The binder in these designs, a nanobody, covers a proline-rich loop and the C-terminal helix and tail of a Crp/Fnr family transcriptional regulator from Pseudomonadota. All structures and binding effects here are model predictions, and experiments might show something different.

Target sequence: MPTDESRLLELFNELNEADRHALIRYAEFLAGRPVAGLPQPQAAAPAEPVLPETPKPIPRPESESVIKAVKRLSESYYMLDKNKLLNETSPLVTEHVMYGKAAEEVIDRLETVFEEHYQAYLERWS

Starting nanobody: QVQLQESGGGLVQAGGSLRLSCAGSGRTSGIYEMAWFRQAPGKEREFVSSISMGDDVTVYRDSVKGRFTIARDNAANAVYLQMNSLKPEDTAVYYCAAGLSGIPRAYWGQGTQVTVSS

This is the structural model for those sequences.
């Protein structure tokens, strides 16, 4: 207890001025006080954008596989919840793979699913 | 500091058109997105449309798609919202908003009233 205080003061006295300031700012951080002049690292949550994120403009190719289309749409709509999208996109991929539905038709449906989820995302911004 | 000024609101009959403008002043070079929001009395503010300043990608809420068009004036620090086929449900105060790189809050204008009579 008193030993820790004595050691801290001894070390502080051995530091140059810049390092003394750094030590004080670190101590303020540990004590839960604001650290002057430094941005605080965000603990658990990344900074949210202040306006809705917009889709990346990736043009649909004249011809593409259903798998390439899912990758393209996922990249365009990067802000959407991948787990929710998987629940709706997996049946559509199955229609192509298992039941032979044309790729173009399935891709049209995939684009609709992604746009619908994006509209739900926009509604969170109120 | 950025300041936003909306204009172009007014009273119009259903089916009519209005064009809202939002002019930015101050340090506008860092704006990465501009958007329109609206708030009807007793309701929460809701997103209407946005445009990304880098690639001009536009976004619309479903209820205004095909009726509203957002565009920017390349010669000015301004965006506008062309509102066609207006409905009484579009009645609200319309707010312009801007997001700036590195700033954790959006800048908001004071709003302009749009009233659509049946």
């Amino acid at each position: 207890m008193p030993t820790d205080e004595s050691r801290l003061l001894e070390l502080f006295n051995e530091l140059n001025e810049a390092d003394r300031h750094a030590l004080i700012r670190y101590a303020e951080f540990l004590a839960g006080r604001p650290v002057a002049g430094l941005p605080q690292p965000q603990a658990a949550a990344p900074a949210e954008p202040v306006l809705p994120e917009t889709p990346k403009p990736i043009p649909r190719p004249e011809s593409e596989s259903v798998i390439k289309a899912v990758k393209r749409l996922s990249e365009s709509y990067y802000m959407l919840d991948k787990n929710k999208l998987l629940n709706e996109t997996s049946p559509l991929v199955t229609e192509h793979v298992m039941y032979g539905k044309a790729a173009e038709e399935v891709i049209d449906r995939l684009e609709t699913v992604f746009e619908e989820h994006y509209q739900a995302y926009l509604e969170r911004w109120s | 500091q950025v300041q936003l000024q909306e204009s172009g609101g007014g009273l119009v009959q259903a089916g009519g058109s209005l064009r809202l403008s939002c002019a930015g002043s101050g340090r506008t070079s860092g704006i990465y997105e501009m958007a329109w929001f609206r708030q009807a009395p007793g309701k929460e503010r809701e997103f209407v449309s946005s445009i990304s300043m880098g690639d001009d990608v536009t976004v619309y809420r479903d209820s205004v798609k095909g009726r509203f068009t957002i565009a920017r004036d390349n010669a000015a620090n301004a965006v506008y919202l062309q509102m066609n086929s207006l409905k009484p449900e579009d009645t609200a105060v319309y707010y312009c908003a801007a997001g700036l790189s590195g700033i954790p809050r959006a800048y908001w204008g004071q709003g302009t009233q749009v009233t659509v009579s049946s």

Residues are numbered sequentially along each chain, with no antibody scheme. At the start, nanobody E33, A35, F37 and A106 surround L51 of the target loop, while V57 and V59 lie further along it. Framework residues F47, Y60, D62 and K65 meet the target helix. Each design makes substitutions in the template, meaning the best nanobody so far.

What does A106→P do in CDR3? It is predicted to be very harmful. The alanine rests against target V50 and L51, whereas the proline variant has no reliable docked position. Proline restricts the backbone, which this version of CDR3 may not accommodate.

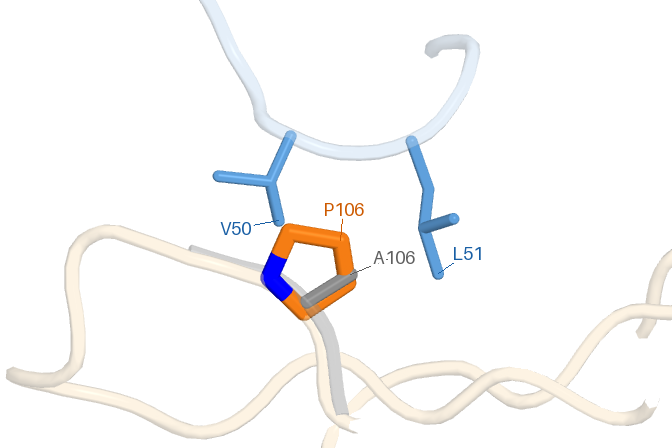
A106→P laid onto the template's pose near target V50 and L51, with the old side chain gray, the new one orange and target residues blue. Only one of the repeated predictions is pictured each time, with dashes for its possible hydrogen bonds; the text goes by what most predictions agree on, which may be fewer bonds.

How does Y32→D fare in CDR1? By the model, this design is far less likely to bind. The tyrosine only grazes target V50 and L51, yet with aspartate the complex becomes uncertain. The ring may support the nanobody's own loops, or a charge may be unwelcome beside these nonpolar residues.

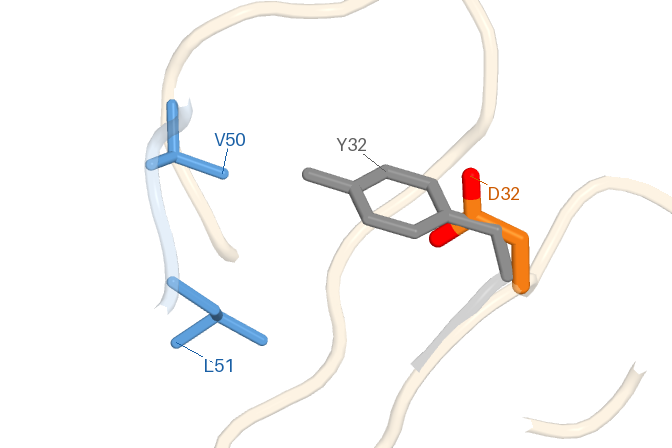
Y32→D overlaid on the template's pose, beside target V50 and L51.

What comes of G99→A in CDR3? It is predicted to boost binding. Glycine hardly reaches target V50 and L51, but alanine packs against L51. Its methyl group probably fills a small gap beside the leucine, and may also steady CDR3. This design becomes the template.

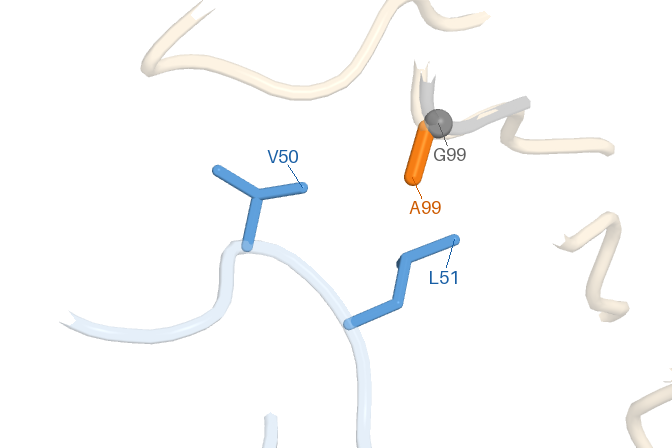
G99→A with target V50 and L51.

And S52→L, in CDR2? The substitution is predicted to be beneficial. Serine just brushes target T54, while leucine packs against it, plausibly offering more nonpolar surface to the threonine's methyl group. Neighboring contacts shift too: nanobody V57 gains target T54, and V59 gains target L122 while losing P55. L52 is carried forward.

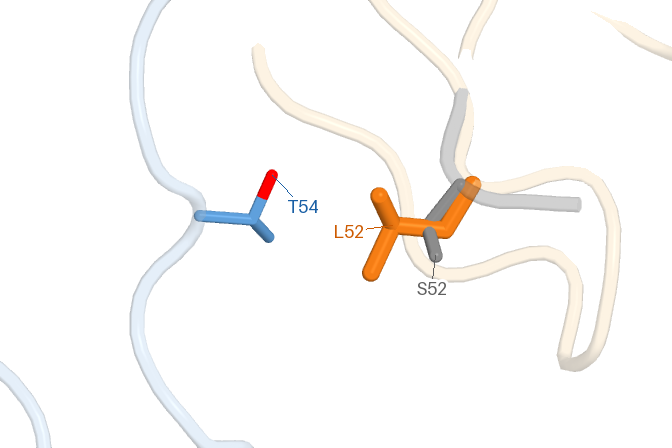
S52→L beside target T54, with the old binder laid onto the new pose.

What happens when L52→F, A99→F, P104→F and R105→G come together? They are predicted to diminish binding sharply. In the template, L52 sits against target T54 and A99 against L51, while P104 and R105 skim V50. The variant finds no convincing placement. Aromatic rings could crowd the close contacts, but no single substitution can be blamed.

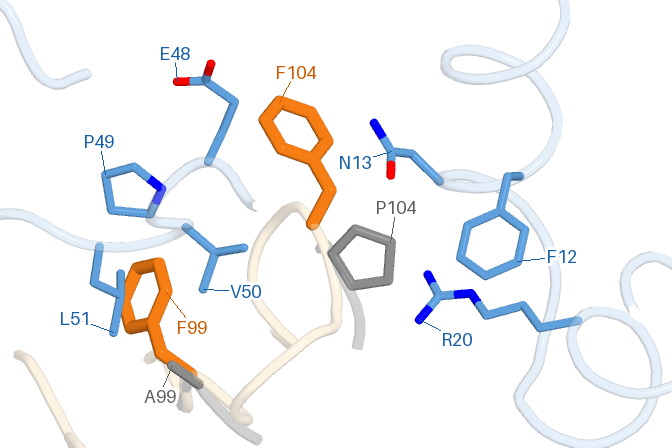
P104→F and A99→F on the template's pose, with target residues including R20, V50 and L51.

What about G30→S, V57→T, L100→I and P104→F? This set is predicted to be highly deleterious, and the model cannot place it with confidence. G30 and L100 have no stable target contact to lose, and P104 only a faint one with V50. Threonine makes position 57 more polar where valine meets target T54, though the cause could lie in any of the substitutions.

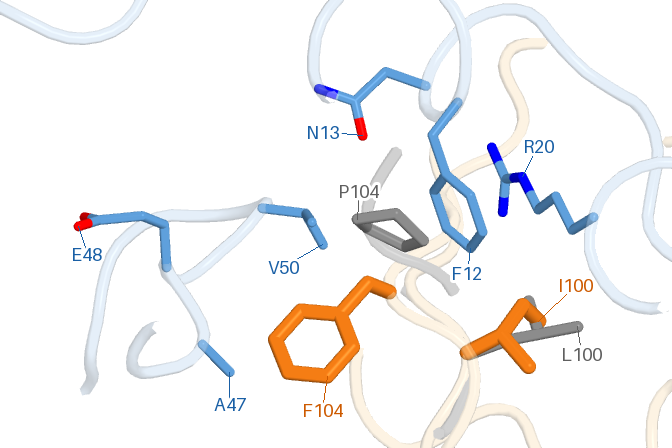
P104→F and L100→I on the template's pose, with target residues including F12, R20 and V50.

How does the charge reversal R105→E turn out in CDR3? The model makes binding much less likely. Arginine and glutamate both touch target V50 only lightly, so the contacts do not explain the drop.

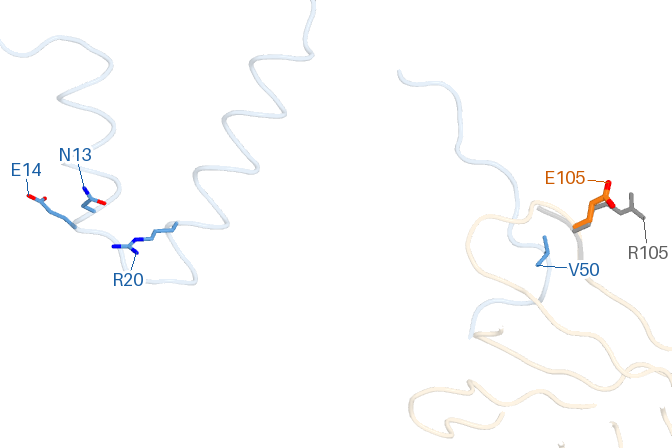
R105→E with target N13, E14, R20 and V50.

What is the effect of combining E33→Q, V57→L, R105→E and A106→P? The combination is predicted to be helpful. Q33 keeps the packing on target L51 and adds a hydrogen bond to the backbone of target P52, something an amide can donate and a charged glutamate cannot. The longer L57 reaches target P57 as well as T54. E105 still grazes target V50, and P106 lies against L51 as alanine did.

R105→E and A106→P were each predicted to be very harmful alone in earlier templates, so their effects evidently depend on the surrounding sequence. The new contacts of Q33 and L57 may account for the gain, but neither is tested separately. All four substitutions enter the template.

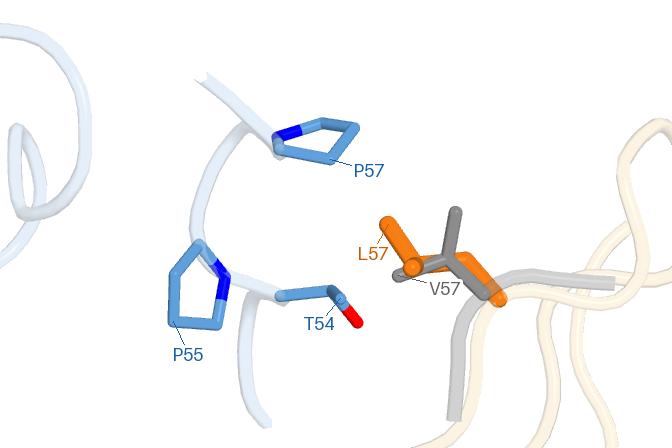
V57→L with target T54, P55 and P57.

Does P104→D matter in CDR3? It is predicted to be neutral. Either side chain makes only glancing contact with target V50, which may be why a charge is tolerated. Nanobody Y32 and L52 pick up contacts with target E17, to no evident advantage, and the template keeps P104.

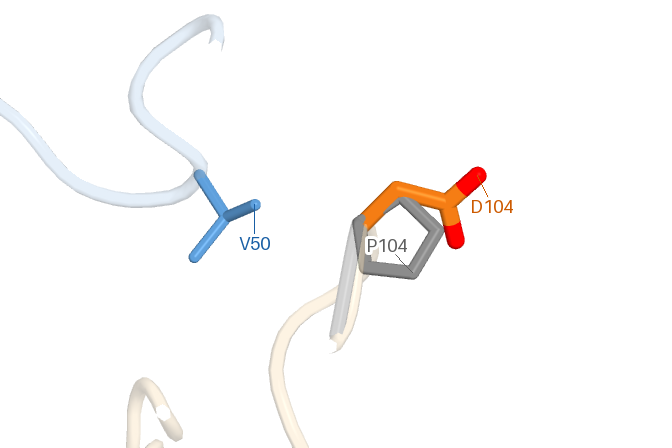
P104→D near target V50, with the old binder laid onto the new pose.

What follows from A99→R? A steep loss of binding is predicted. Alanine fits against target L51, but with arginine no dependable pose emerges. A long, charged side chain probably suits neither the limited room nor the nonpolar neighbor.

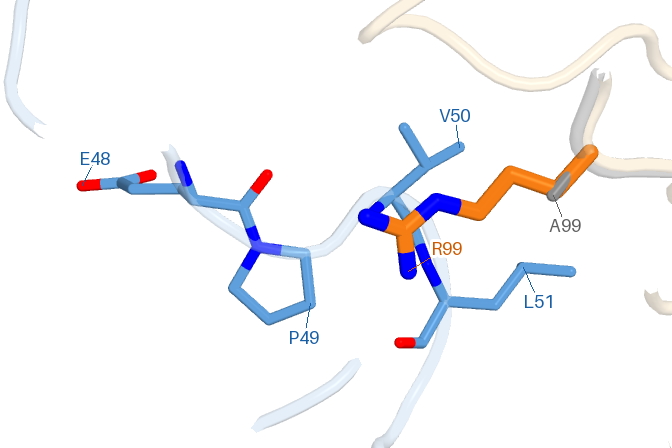
A99→R on the template's pose, with target E48, P49, V50 and L51.

Where does I103→A, in CDR3, leave the design? It is predicted to be harmless. Isoleucine and alanine alike scarcely meet target V50, suggesting that the larger side chain contributes little. Nanobody Y32 gains a contact with target H21, and L52 with E17, but the template stays as it is.

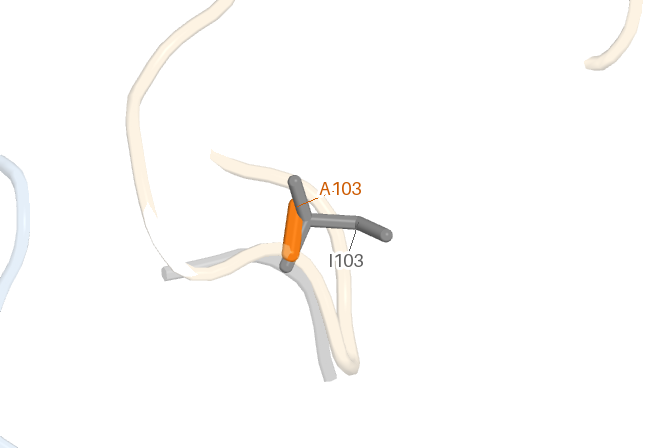
I103→A with the old binder laid onto the new pose and no target residue near enough to draw.

How do Y32→F, L57→F, A97→G and A98→V work out together? This design is far less likely to bind, by the model, and its position on the target is unresolved. The template's L57 spans target T54 and P57, while Y32 brushes V50, and A97 and A98 brush L51. A rigid ring at 57 might fit poorly, or the base of CDR3 might be disturbed, but these effects cannot be separated.

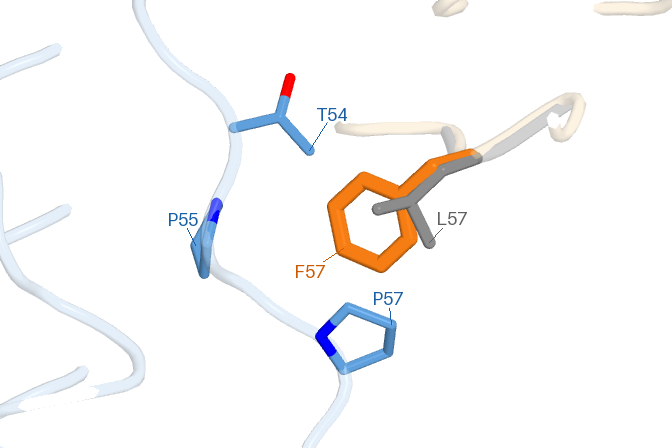
L57→F on the template's pose, with target T54, P55 and P57.

What does T58→A change in CDR2? Predicted binding stays about the same. Although its neighbors L57 and V59 both contact the target, position 58 does not do so consistently with either side chain. The template retains threonine.

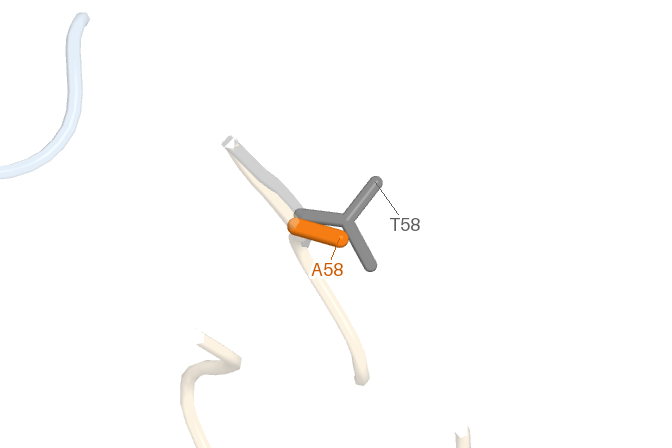
T58→A, with no target residue close enough to be shown.

How does the nanobody take P106→Y? The substitution is predicted to be severely deleterious. Proline packs against target L51, and tyrosine leaves the model without a credible complex. Both alanine and proline can make this contact, so the site probably needs a compact residue.

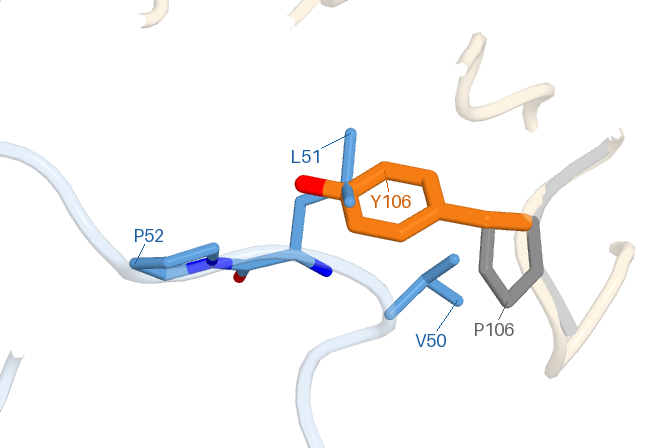
P106→Y on the template's pose, with target V50, L51 and P52.

What results from Q33→M, A97→Y, A99→V and I103→Y? Together they are predicted to diminish binding greatly, and no trustworthy pose remains. Methionine cannot reproduce the hydrogen bond from Q33 to target P52. The other substitutions add bulk where A99 packs against target L51 and where A97 and I103 graze L51 and V50, respectively. Lost bonding and crowding are both plausible causes.

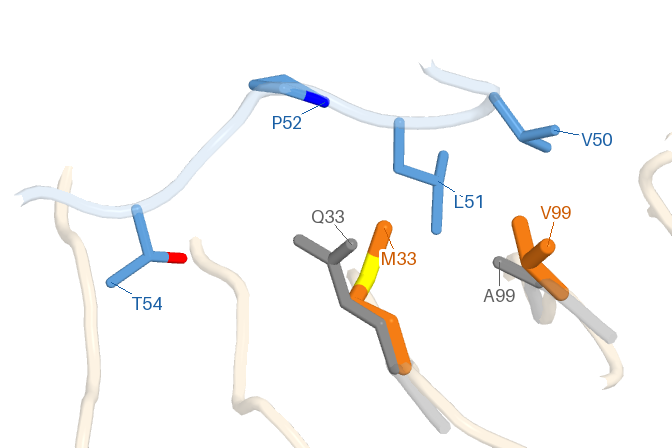
Q33→M and A99→V on the template's pose, with target V50, L51, P52 and T54.

Does D56→G make a difference in CDR2? It is predicted to be neutral. Neither residue holds a lasting contact with the target, so the lost charge and added flexibility seem to matter little. D56 stays in the template.

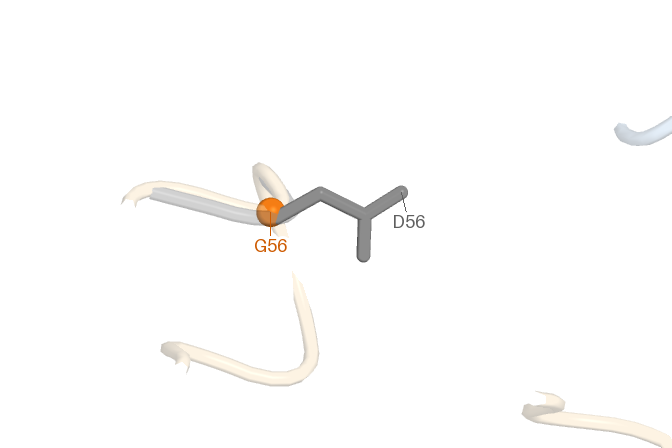
D56→G with the old binder laid onto the new pose and no target residue within drawing range.

What is the verdict on A35→V in CDR1? It is predicted to be very harmful. Alanine lies directly against target L51, and the valine variant cannot be docked with confidence. Valine is also nonpolar, so its branched bulk is the likely difficulty.

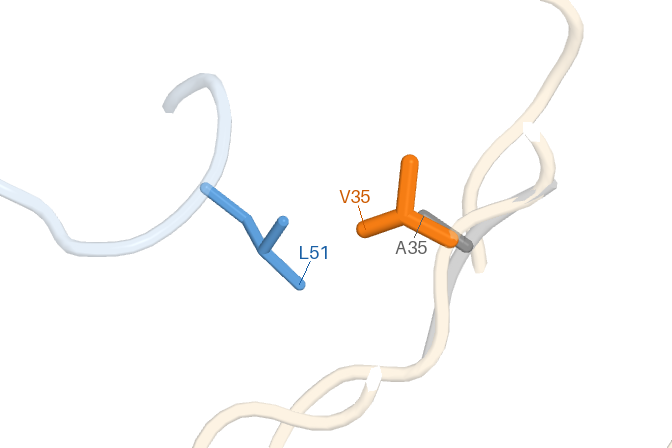
A35→V on the template's pose, beside target L51.

And A97→P, at the base of CDR3? The design is less likely to bind, by the model. Proline packs against target L51, which alanine only skims, but nanobody L57 loses its contact with target T54. Proline may distort the strand leading into CDR3, at a cost that outweighs the closer packing. The template keeps A97.

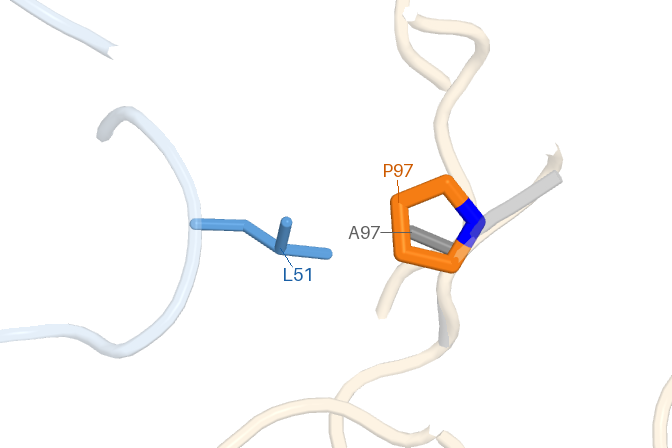
A97→P next to target L51.

The best design overall is the template carrying E33→Q, S52→L, V57→L, G99→A, R105→E and A106→P. It is predicted to be much more likely to bind than the starting nanobody, and its modelled interface is confident.

Final nanobody: QVQLQESGGGLVQAGGSLRLSCAGSGRTSGIYQMAWFRQAPGKEREFVSSILMGDDLTVYRDSVKGRFTIARDNAANAVYLQMNSLKPEDTAVYYCAAALSGIPEPYWGQGTQVTVSS

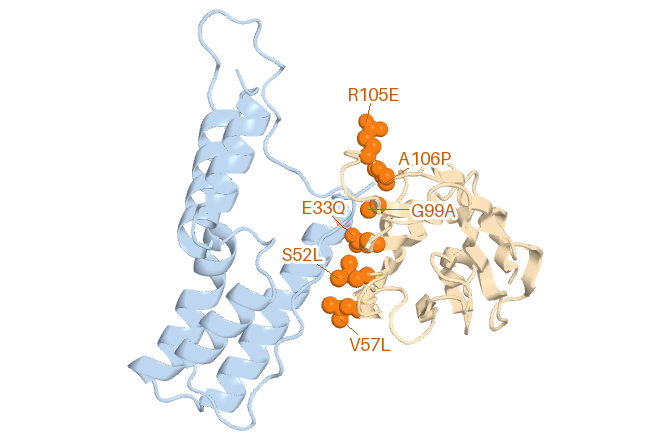
The final complex, with the target pale blue, the binder pale orange and side chains that differ from the start as orange spheres.

What, then, does this target want from a binder? The predictions favor a snug enclosure for target L51, formed by nanobody Q33, A35, F37, A99 and P106. Alanine suits 35 and 99, a compact residue suits 106, and glutamine at 33 offers a hydrogen bond to the backbone of target P52. Further along the loop, they favor aliphatic side chains, with L52, L57 and V59 on target T54 and L57 reaching P57.

The framework's contribution is never varied. Nanobody F37 also covers target W125 and S126, F47 covers P52 and L122, and V59 meets Y118. Y60 and D62 hydrogen-bond to target Q119, and K65 forms a salt bridge with target E115, despite the like charge of D62 nearby.

Nanobody positions 56, 58, 103 and 104 tolerate the single substitutions tried. The predictions argue against extra bulk at 35, 99 and 106, aspartate at 32 and proline at 97, and they support E105 and P106 only in the combination where they were adopted.